Scientist: The site has a phenylalanine on a helix, among aliphatic and charged neighbours. It belongs to a Roadblock/LAMTOR2 domain-containing protein from Gemmatimonas, and the binder is a nanobody.

Target sequence: MATIRDLVNTLRRRDGVDAAVVLGRDGLLIDGTASDALDAEGLAAHVPPMALAAVEMGFAAQRGDFGLMVLEYSRGSVIVTSLSSDAFLLVLLQPEANLATLLYELRRHRAQLSALV

Starting nanobody: QVKLEESGGGSVQAGGSLRLSCAASGHISKDNVVGWFRQVPGKEREGVARILIISDITWYADSVRDRFTISQDNAKNTVYLQMNSLKLEDTAIYYCTLRGIYSGPSASSWKVWGQGTQVTVSS

Co-folded model of the target and the binder:
């Protein structure tokens, strides 16, 4: 992947991905798309409060730095992962999407993803 | 761009105390983690203590827990490391560093470093 747009497009082409959004640490959209029923900018705005809570949990539990979280809902999943000190990636998955494969790929490519931002 | 400067190092007898200061040239953001690392020649740097600026939540390495205390004074853009009950093995160069709170788990996420201050503990 050469750009943030390439990352977003690649994720959105996967079966069951309803949104792929890259956002800054202030919650503002850098780049991303979502299906018509969803508001990509609204989704991005929810990330910083959740990320702060995850960071605080890691400190309190002495687990170290936040890497990613998966939120499981009745109609699918949300992945929030750090890309850098300045950016996050949000991915929305439908229930039938292959969560395990996506998590593996995100972890495998963490260094390349960090370089994009 | 923030620059960091450590001070307060020196020589002290075992059992003694020192207080290190890390002064920032710019504002330390609420979105920062400030950390102290130390390095013994021939070894890799090791994390000693960290503070999450926004929440004042702290972390300590097992080797220094209950002996060292990290704290902050935001009005002075300064973070402190109070080192009590010092041991010979605490001898090292101590570095202050800063990163964003949203960095991933990579050790390379610490990008801003001070020049270091020497702490020498003698018997």
């Amino acid at each position: 992947m050469a750009t943030i747009r390439d990352l977003v497009n690649t994720l959105r082409r996967r079966d069951g991905v309803d949104a792929a959004v890259v956002l800054g640490r202030d919650g503002l959209l850098i780049d991303g798309t979502a299906s018509d029923a969803l508001d990509a900018e609204g989704l991005a705005a929810h990330v910083p409060p959740m990320a702060l809570a995850a960071v605080e949990m890691g400190f309190a539990a002495q687990r170290g730095d936040f890497g990613l979280m998966v939120l499981e809902y009745s109609r699918g999943s949300v992945i929030v992962t750090s890309l850098s000190s300045d950016a996050f990636l949000l991915v929305l998955l439908q229930p039938e999407a292959n969560l395990a494969t996506l998590l593996y790929e995100l972890r495998r490519h963490r260094a390349q993803l960090s370089a994009l931002v | 761009q923030v620059k960091l400067e450590e001070s307060g190092g020196g020589s002290v007898q075992a059992g003694g105390s020192l207080r290190l200061s890390c002064a920032a040239s710019g504002h330390i953001s609420k979105d920062n983690v400030v950390g102290w690392f130390r390095q013994v020649p021939g070894k890799e740097r090791e994390g000693v203590a960290r503070i999450l600026i926004i929440s004042d939540i702290t972390w300590y390495a097992d080797s220094v827990r209950d002996r060292f205390t990290i704290s902050q004074d935001n009005a002075k853009n300064t973070v402190y490391l109070q080192m009590n009950s010092l041991k010979l093995e605490d001898t090292a160069i101590y570095y202050c560093t800063l990163r964003g709170i949203y960095s991933g788990p990579s050790a390379s996420s610490w990008k801003v470093w001070g020049q270091g201050t020497q702490v020498t503990v003698s018997s």

How do they meet?

Colleague: Numbering each chain sequentially, the binder's CDR2 covers the target helix bearing Phe59, while CDR3 reaches the target's Arg25, Asp65 and Phe88. All structures and outcomes here come from computation, not experiment.

Scientist: What do p.Ile51Leu and p.Trp59Gln do in CDR2?

Colleague: Predicted binding is improved, making this the running best. The binder's Trp59 lay against target Gln62; the smaller Gln59 meets target Phe59, and the binder's Thr58 backbone now hydrogen-bonds to that Gln62. Binder position 51 stays peripheral. Neither edit is isolated.

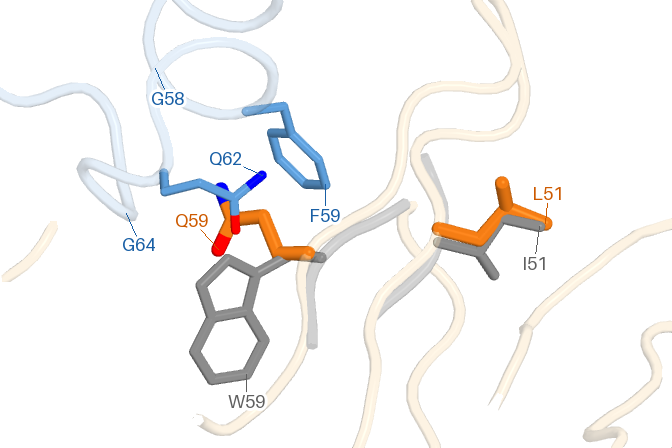
Edits p.Trp59Gln and p.Ile51Leu near target Phe59 and Gln62, with old side chains gray, new ones orange and target residues blue. Dashes in these pictures mark polar contacts in a single prediction; the text goes by what most predictions agree on, which may be fewer bonds.

Scientist: Next, p.Thr58Ala with p.Gly100Asn and p.Gly104Ala in CDR3?

Colleague: The modelled interaction gets stronger, and all three carry forward. Binder position 58 loses its backbone hydrogen bond and 104 remains marginal. However, Asn100 hydrogen-bonds to target Ser85, where glycine had no lasting contact, which may outweigh the loss.

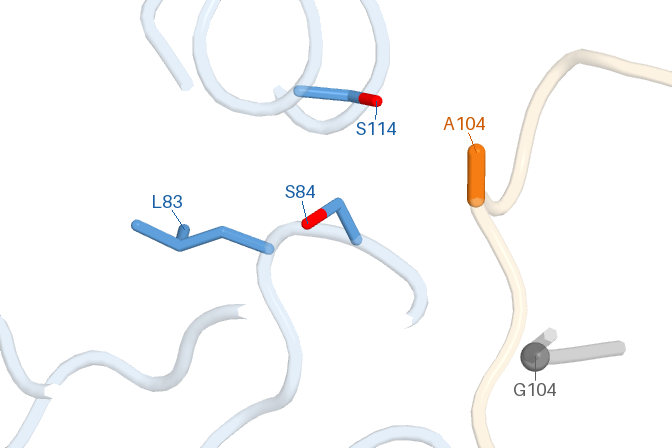
Edit p.Gly104Ala near target Leu83, Ser84 and Ser114, with the old binder laid onto the new pose.

Scientist: And p.Leu51Ile, p.Ser103Ala and p.Ala104Asn?

Colleague: This design is superior by the score and becomes the running best. The restored Ile51 stays peripheral, but two marginal binder positions engage: Ala103 rests against target Asp65, and Asn104 hydrogen-bonds to target Ser114. The binder's Ser106 bonds to that serine too, so polar partners may suit it.

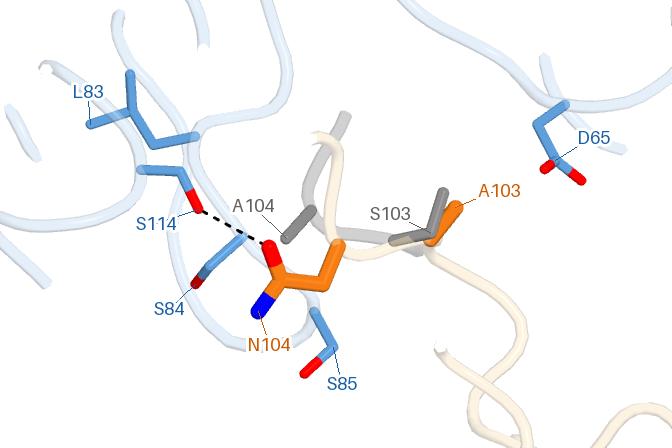
Edits p.Ser103Ala and p.Ala104Asn near target Asp65, Ser84 and Ser114.

Scientist: How about p.Ile57Met, p.Asn104Leu and p.Pro105Thr?

Colleague: It is a poorer predicted binder, so the running best stands. The binder's Met57 keeps isoleucine's contacts. Leu104, unable to hydrogen-bond through its side chain, trades target Ser114 for Ser82 and Leu83, while Thr105 leaves target Arg110 for Asp65. The rearranged CDR3 may be responsible.

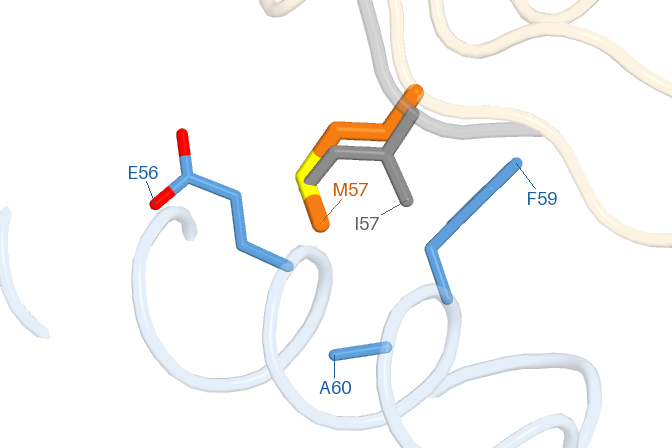
Edit p.Ile57Met beside target Glu56, Phe59 and Ala60.

Scientist: What about p.Ile54Arg with p.Ile101Val?

Colleague: Predicted binding is reduced, and neither is kept. The binder's Arg54 still touches target Leu52, though a charged residue probably suits that hydrophobic partner less than isoleucine. Binder position 101 remains marginal, and Asn100 loses its packing with target Ser85.

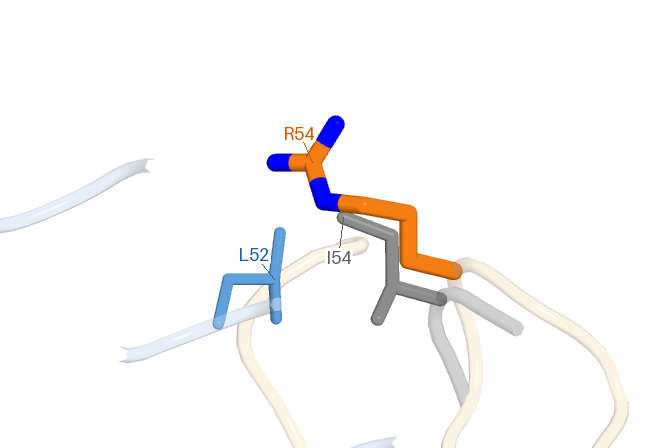
Edit p.Ile54Arg beside target Leu52.

Scientist: Then p.Leu52Asn, p.Ile54Val and p.Ser106Val?

Colleague: The modelled interaction gets much weaker, and they are dropped. The binder cannot be placed reliably, so new contacts are unknown. Its Leu52 had covered target Val55, Glu56 and Phe59, and its Ser106 bonded to target Ser114. Swapping polarity at either position could be costly.

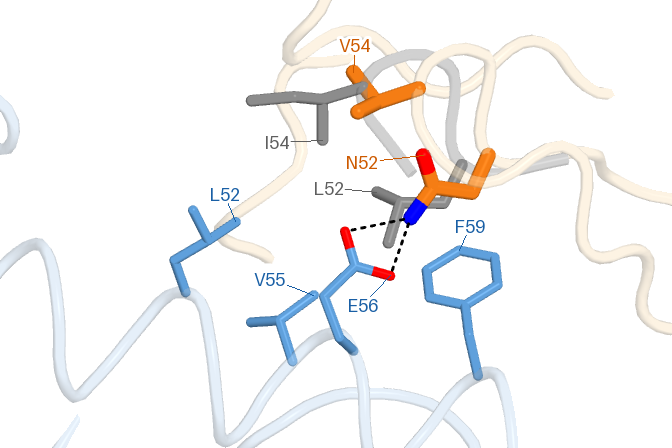
Edits p.Leu52Asn and p.Ile54Val with target Leu52, Val55, Glu56 and Phe59.

Scientist: And p.Ile54Leu, p.Ile57Val and p.Tyr102Arg?

Colleague: That design is far inferior by the score and is discarded, again without a trustworthy placement. The binder's Tyr102 had spanned target Arg25, Ala51, Val55, Ser85 and Phe88. Arginine removes the ring and could repel that Arg25, though the CDR2 edits may contribute.

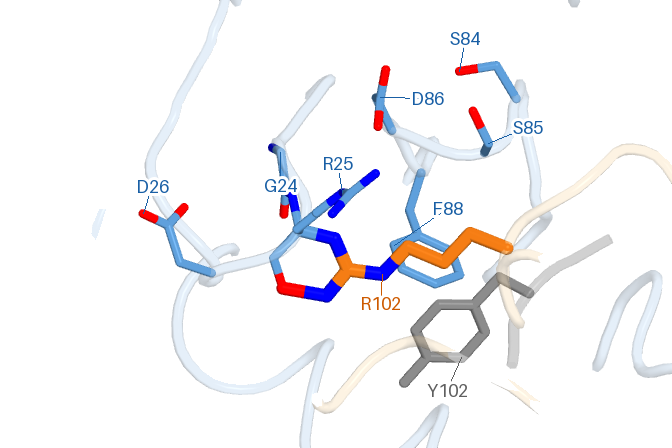
Edit p.Tyr102Arg with target Arg25, Ser85 and Phe88.

Scientist: What happens with p.Ile101Val and p.Ala103His?

Colleague: Predicted binding is greatly reduced, so both go. The binder's Val101 now contacts target Val55, and His103 adds a hydrogen bond to target Asp65. Yet the binder's Asn104 and Ser106 both lose their bonds to target Ser114. Perhaps the bulky ring displaces the loop.

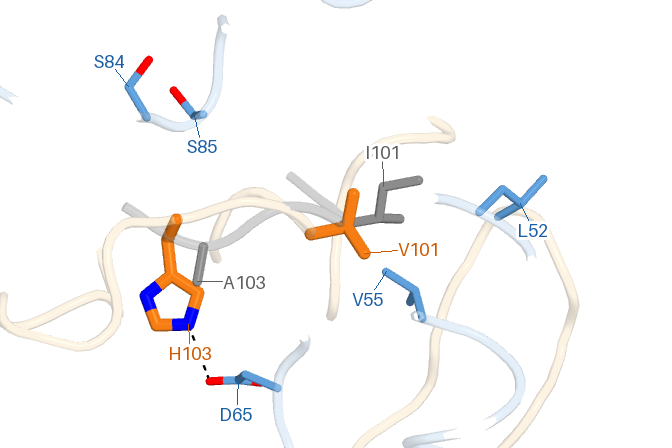
Edits p.Ala103His and p.Ile101Val near target Val55 and Asp65.

Scientist: What does p.Ile57Thr do alone?

Colleague: The modelled interaction gets weaker, so isoleucine stays. It touched target Glu56, Phe59 and Ala60, whereas threonine reaches only Phe59. The binder's Ser55 also loses its hydrogen bond to target Glu56. A smaller, more polar side chain seems to cover this helix less well.

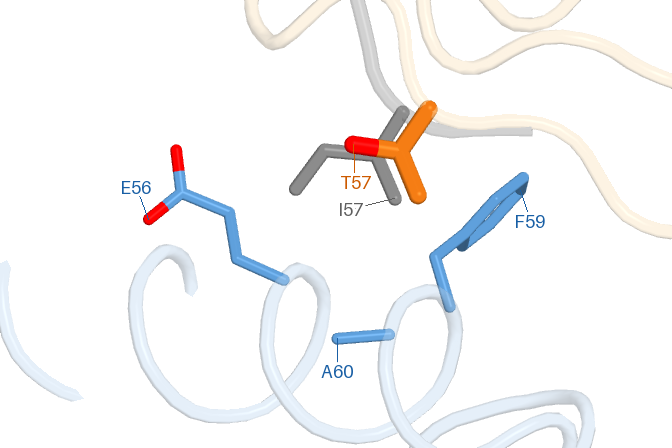
Edit p.Ile57Thr beside target Glu56, Phe59 and Ala60.

Scientist: And p.Ser109Asn, in CDR3?

Colleague: It gives a better predicted binder, the new running best. Neither side chain makes lasting contact with the target. The binder's Asn104 gains contact with target Ser84, but the contacts don't really explain the result.

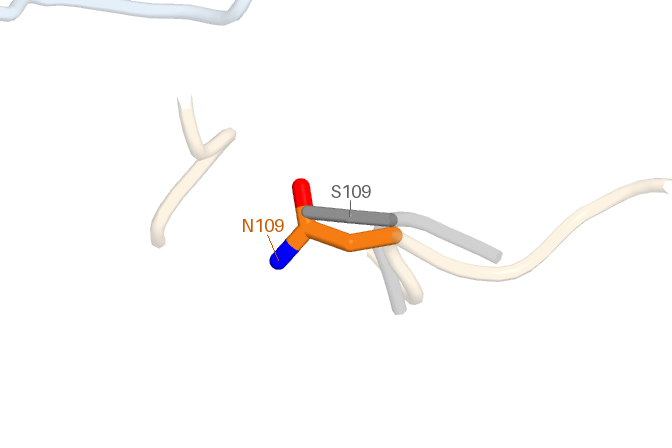
Edit p.Ser109Asn, with no target residue near enough to be drawn.

Scientist: What about p.Ala103Asn with p.Asn104Ala?

Colleague: The pair is inferior by the score and is not kept. The binder's Asn103 retains a backbone bond to target Ser82 and adds a hydrogen bond to target Asp65. But Ala104 only grazes target Ser84, and the binder's Pro105 and Ser106 lose contacts with target Ser114, which may cost more.

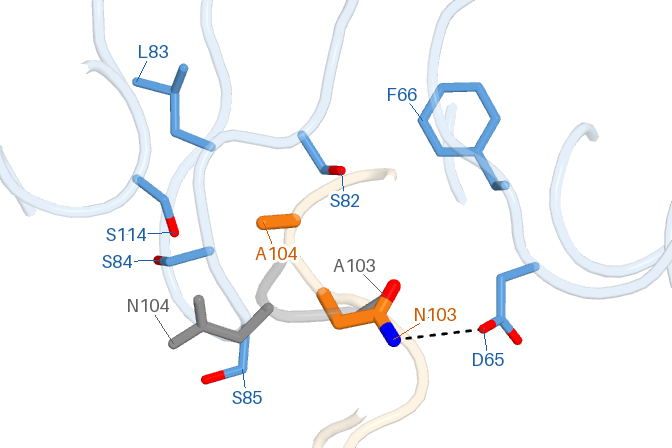
Edits p.Ala103Asn and p.Asn104Ala near target Asp65, Ser82, Ser84 and Ser114.

Scientist: Next, p.Leu52Ile, p.Ile57Thr and p.Pro105Ser?

Colleague: This is a much poorer predicted binder, and it is set aside. The binder's Ile52 keeps leucine's partners, but Thr57 loses target Glu56. Ser105 gives up proline's contacts with target Arg110 and Ser114, possibly loosening the loop too. Both loops seem to suffer.

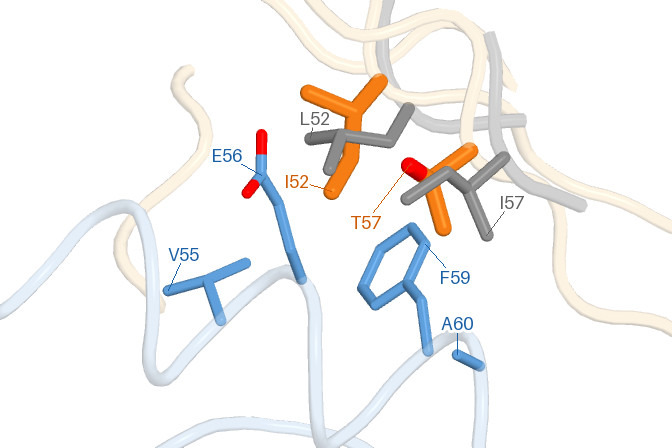
Edits p.Leu52Ile and p.Ile57Thr beside target Val55, Glu56, Phe59 and Ala60.

Scientist: And p.Leu52Ile with p.Ile101Val?

Colleague: Predicted binding is reduced; the running best holds. The binder's Ile52 keeps the same partners and Val101 gains target Val55, while Pro105 loses target Ser114. Isoleucine branches nearer the backbone and may fit differently, but these contacts give no clear cause.

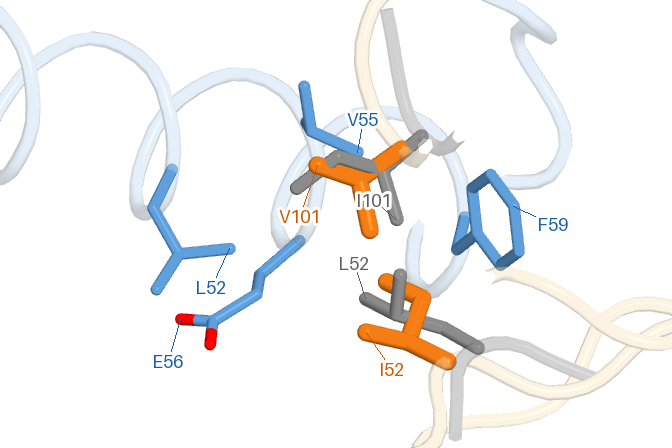
Edits p.Leu52Ile and p.Ile101Val near target Leu52, Val55, Glu56 and Phe59.

Scientist: How do p.Leu52Ile, p.Ile54Arg and p.Asp56Gly fare?

Colleague: The modelled interaction gets weaker, and none is retained. The binder's Ile52 loses target Val55, Arg54 stays against target Leu52, and position 56 remains out of contact. Binder Ser55 lets go of target Glu56, suggesting that CDR2 sits less snugly.

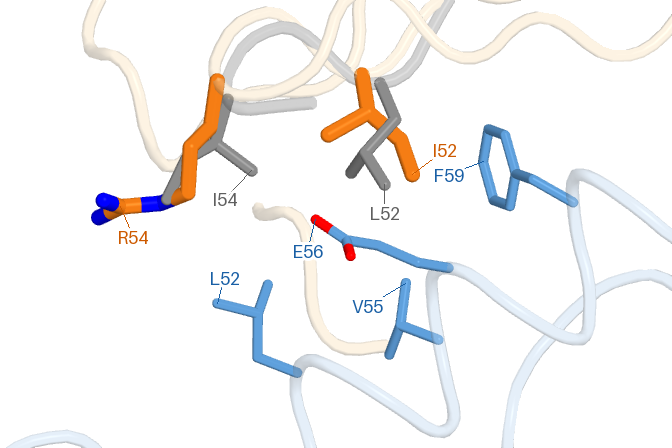
Edits p.Leu52Ile and p.Ile54Arg near target Leu52, Val55, Glu56 and Phe59.

Scientist: What of p.Ile57Thr, p.Ile101Val and p.Trp110Tyr?

Colleague: By the score this design is inferior, so it is dropped. Binder positions 101 and 110 make little or no contact, before or after. Thr57 again keeps only target Phe59, and binder Ser55 loses target Glu56, echoing the lone threonine edit.

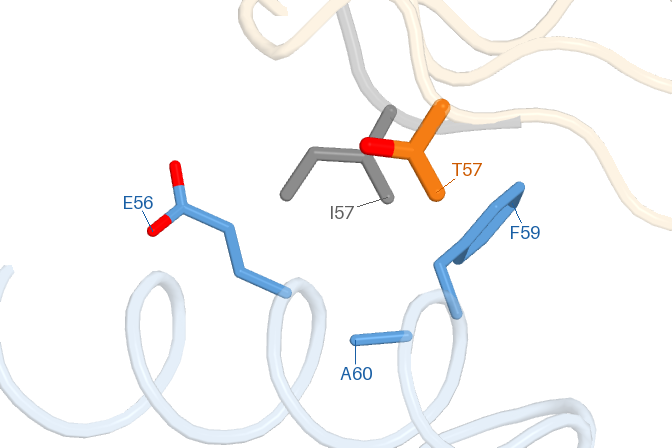
Edit p.Ile57Thr with target Glu56, Phe59 and Ala60.

Scientist: And p.Ile54Arg with p.Ser106Glu?

Colleague: They make a poorer predicted binder and are not adopted. The binder's Arg54 still meets target Leu52. Glu106 abandons serine's hydrogen bonds to target Ser114 and touches target Arg110 without forming a salt bridge. Binder Pro105 loses both those partners, so glutamate may be too long here.

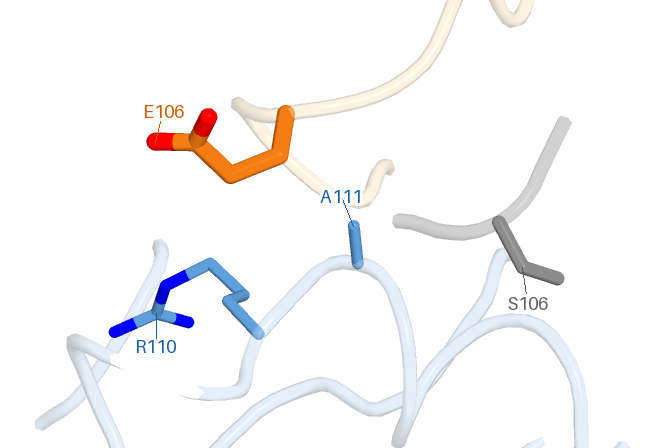
Edit p.Ser106Glu near target Arg110 and Ala111, with the old binder laid onto the new pose.

Scientist: What about p.Leu52Gly and p.Ala103Ser?

Colleague: Predicted binding is sharply reduced, and both are rejected. No dependable binding arrangement emerges. The binder's Ala103 had met target Asp65 and Ser82, but serine appeared there in earlier designs that docked. That points tentatively to glycine, which leaves no side chain against target Val55, Glu56 and Phe59.

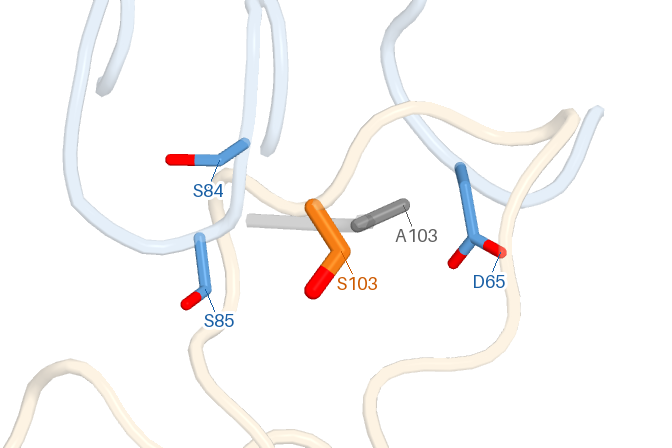
Edit p.Ala103Ser with target Asp65, Ser84 and Ser85.

Scientist: And p.Arg99Lys, in CDR3?

Colleague: The modelled interaction gets weaker, so arginine remains. Lysine preserves the salt bridge to target Asp65, but contacts shift: among the losses, binder Ala103 leaves that aspartate and binder Asn104 leaves target Ser84. Arginine's longer reach and flat guanidinium may position the loop better.

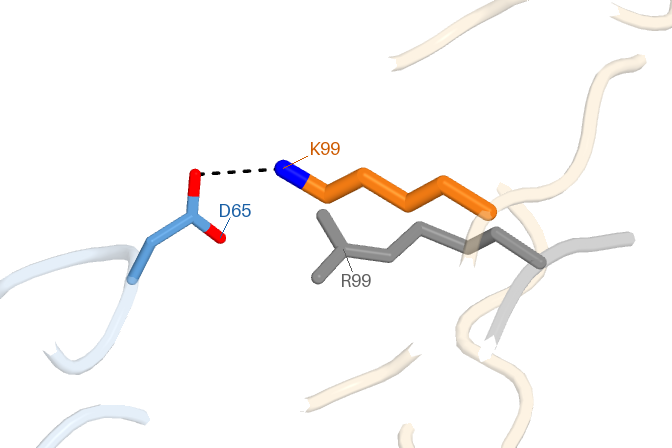
Edit p.Arg99Lys beside target Asp65.

Scientist: Which design is best overall?

Colleague: The one carrying p.Thr58Ala, p.Trp59Gln, p.Gly100Asn, p.Ser103Ala, p.Gly104Asn and p.Ser109Asn. It is a far better predicted binder than the start, with a confidently modelled interface.

Final sequence: QVKLEESGGGSVQAGGSLRLSCAASGHISKDNVVGWFRQVPGKEREGVARILIISDIAQYADSVRDRFTISQDNAKNTVYLQMNSLKLEDTAIYYCTLRNIYANPSASNWKVWGQGTQVTVSS

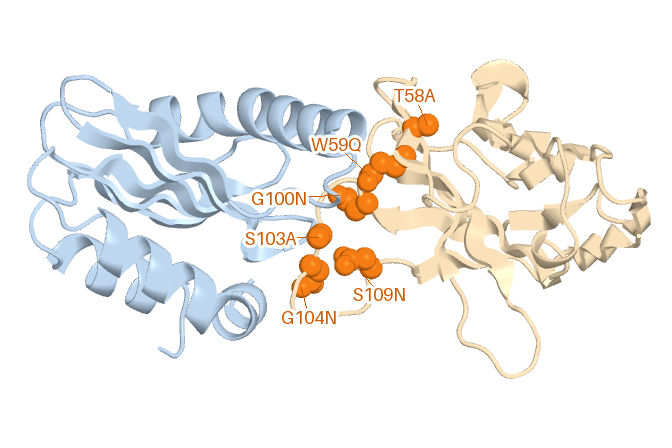
The whole final complex, with the target pale blue, the binder pale orange and side chains that differ from the start as orange spheres.

Scientist: So what does this target want?

Colleague: The predictions favor hydrophobic cover for its helix from Leu52 to Ala60, supplied by the binder's Val33, Leu52, Ile54 and Ile57, with binder Ser55 bonding to target Glu56. They favor the binder's aromatic Tyr102 between target Arg25 and Phe88. For charge, binder Arg50 and Arg99 pair with target Asp65, and binder Asp31 with target Arg25. Along CDR3 they favor Asn100 by target Ser85, a small Ala103, a polar Asn104, and Pro105 and Ser106 against target Ser114.

They disfavor threonine at binder position 57 and lysine at 99. Less certainly, since those edits came in groups, they argue against replacing the binder's Leu52 or Tyr102, adding charge at 54, enlarging 103, or gaining a hydrogen bond to target Asp65 at the expense of the hold on target Ser114.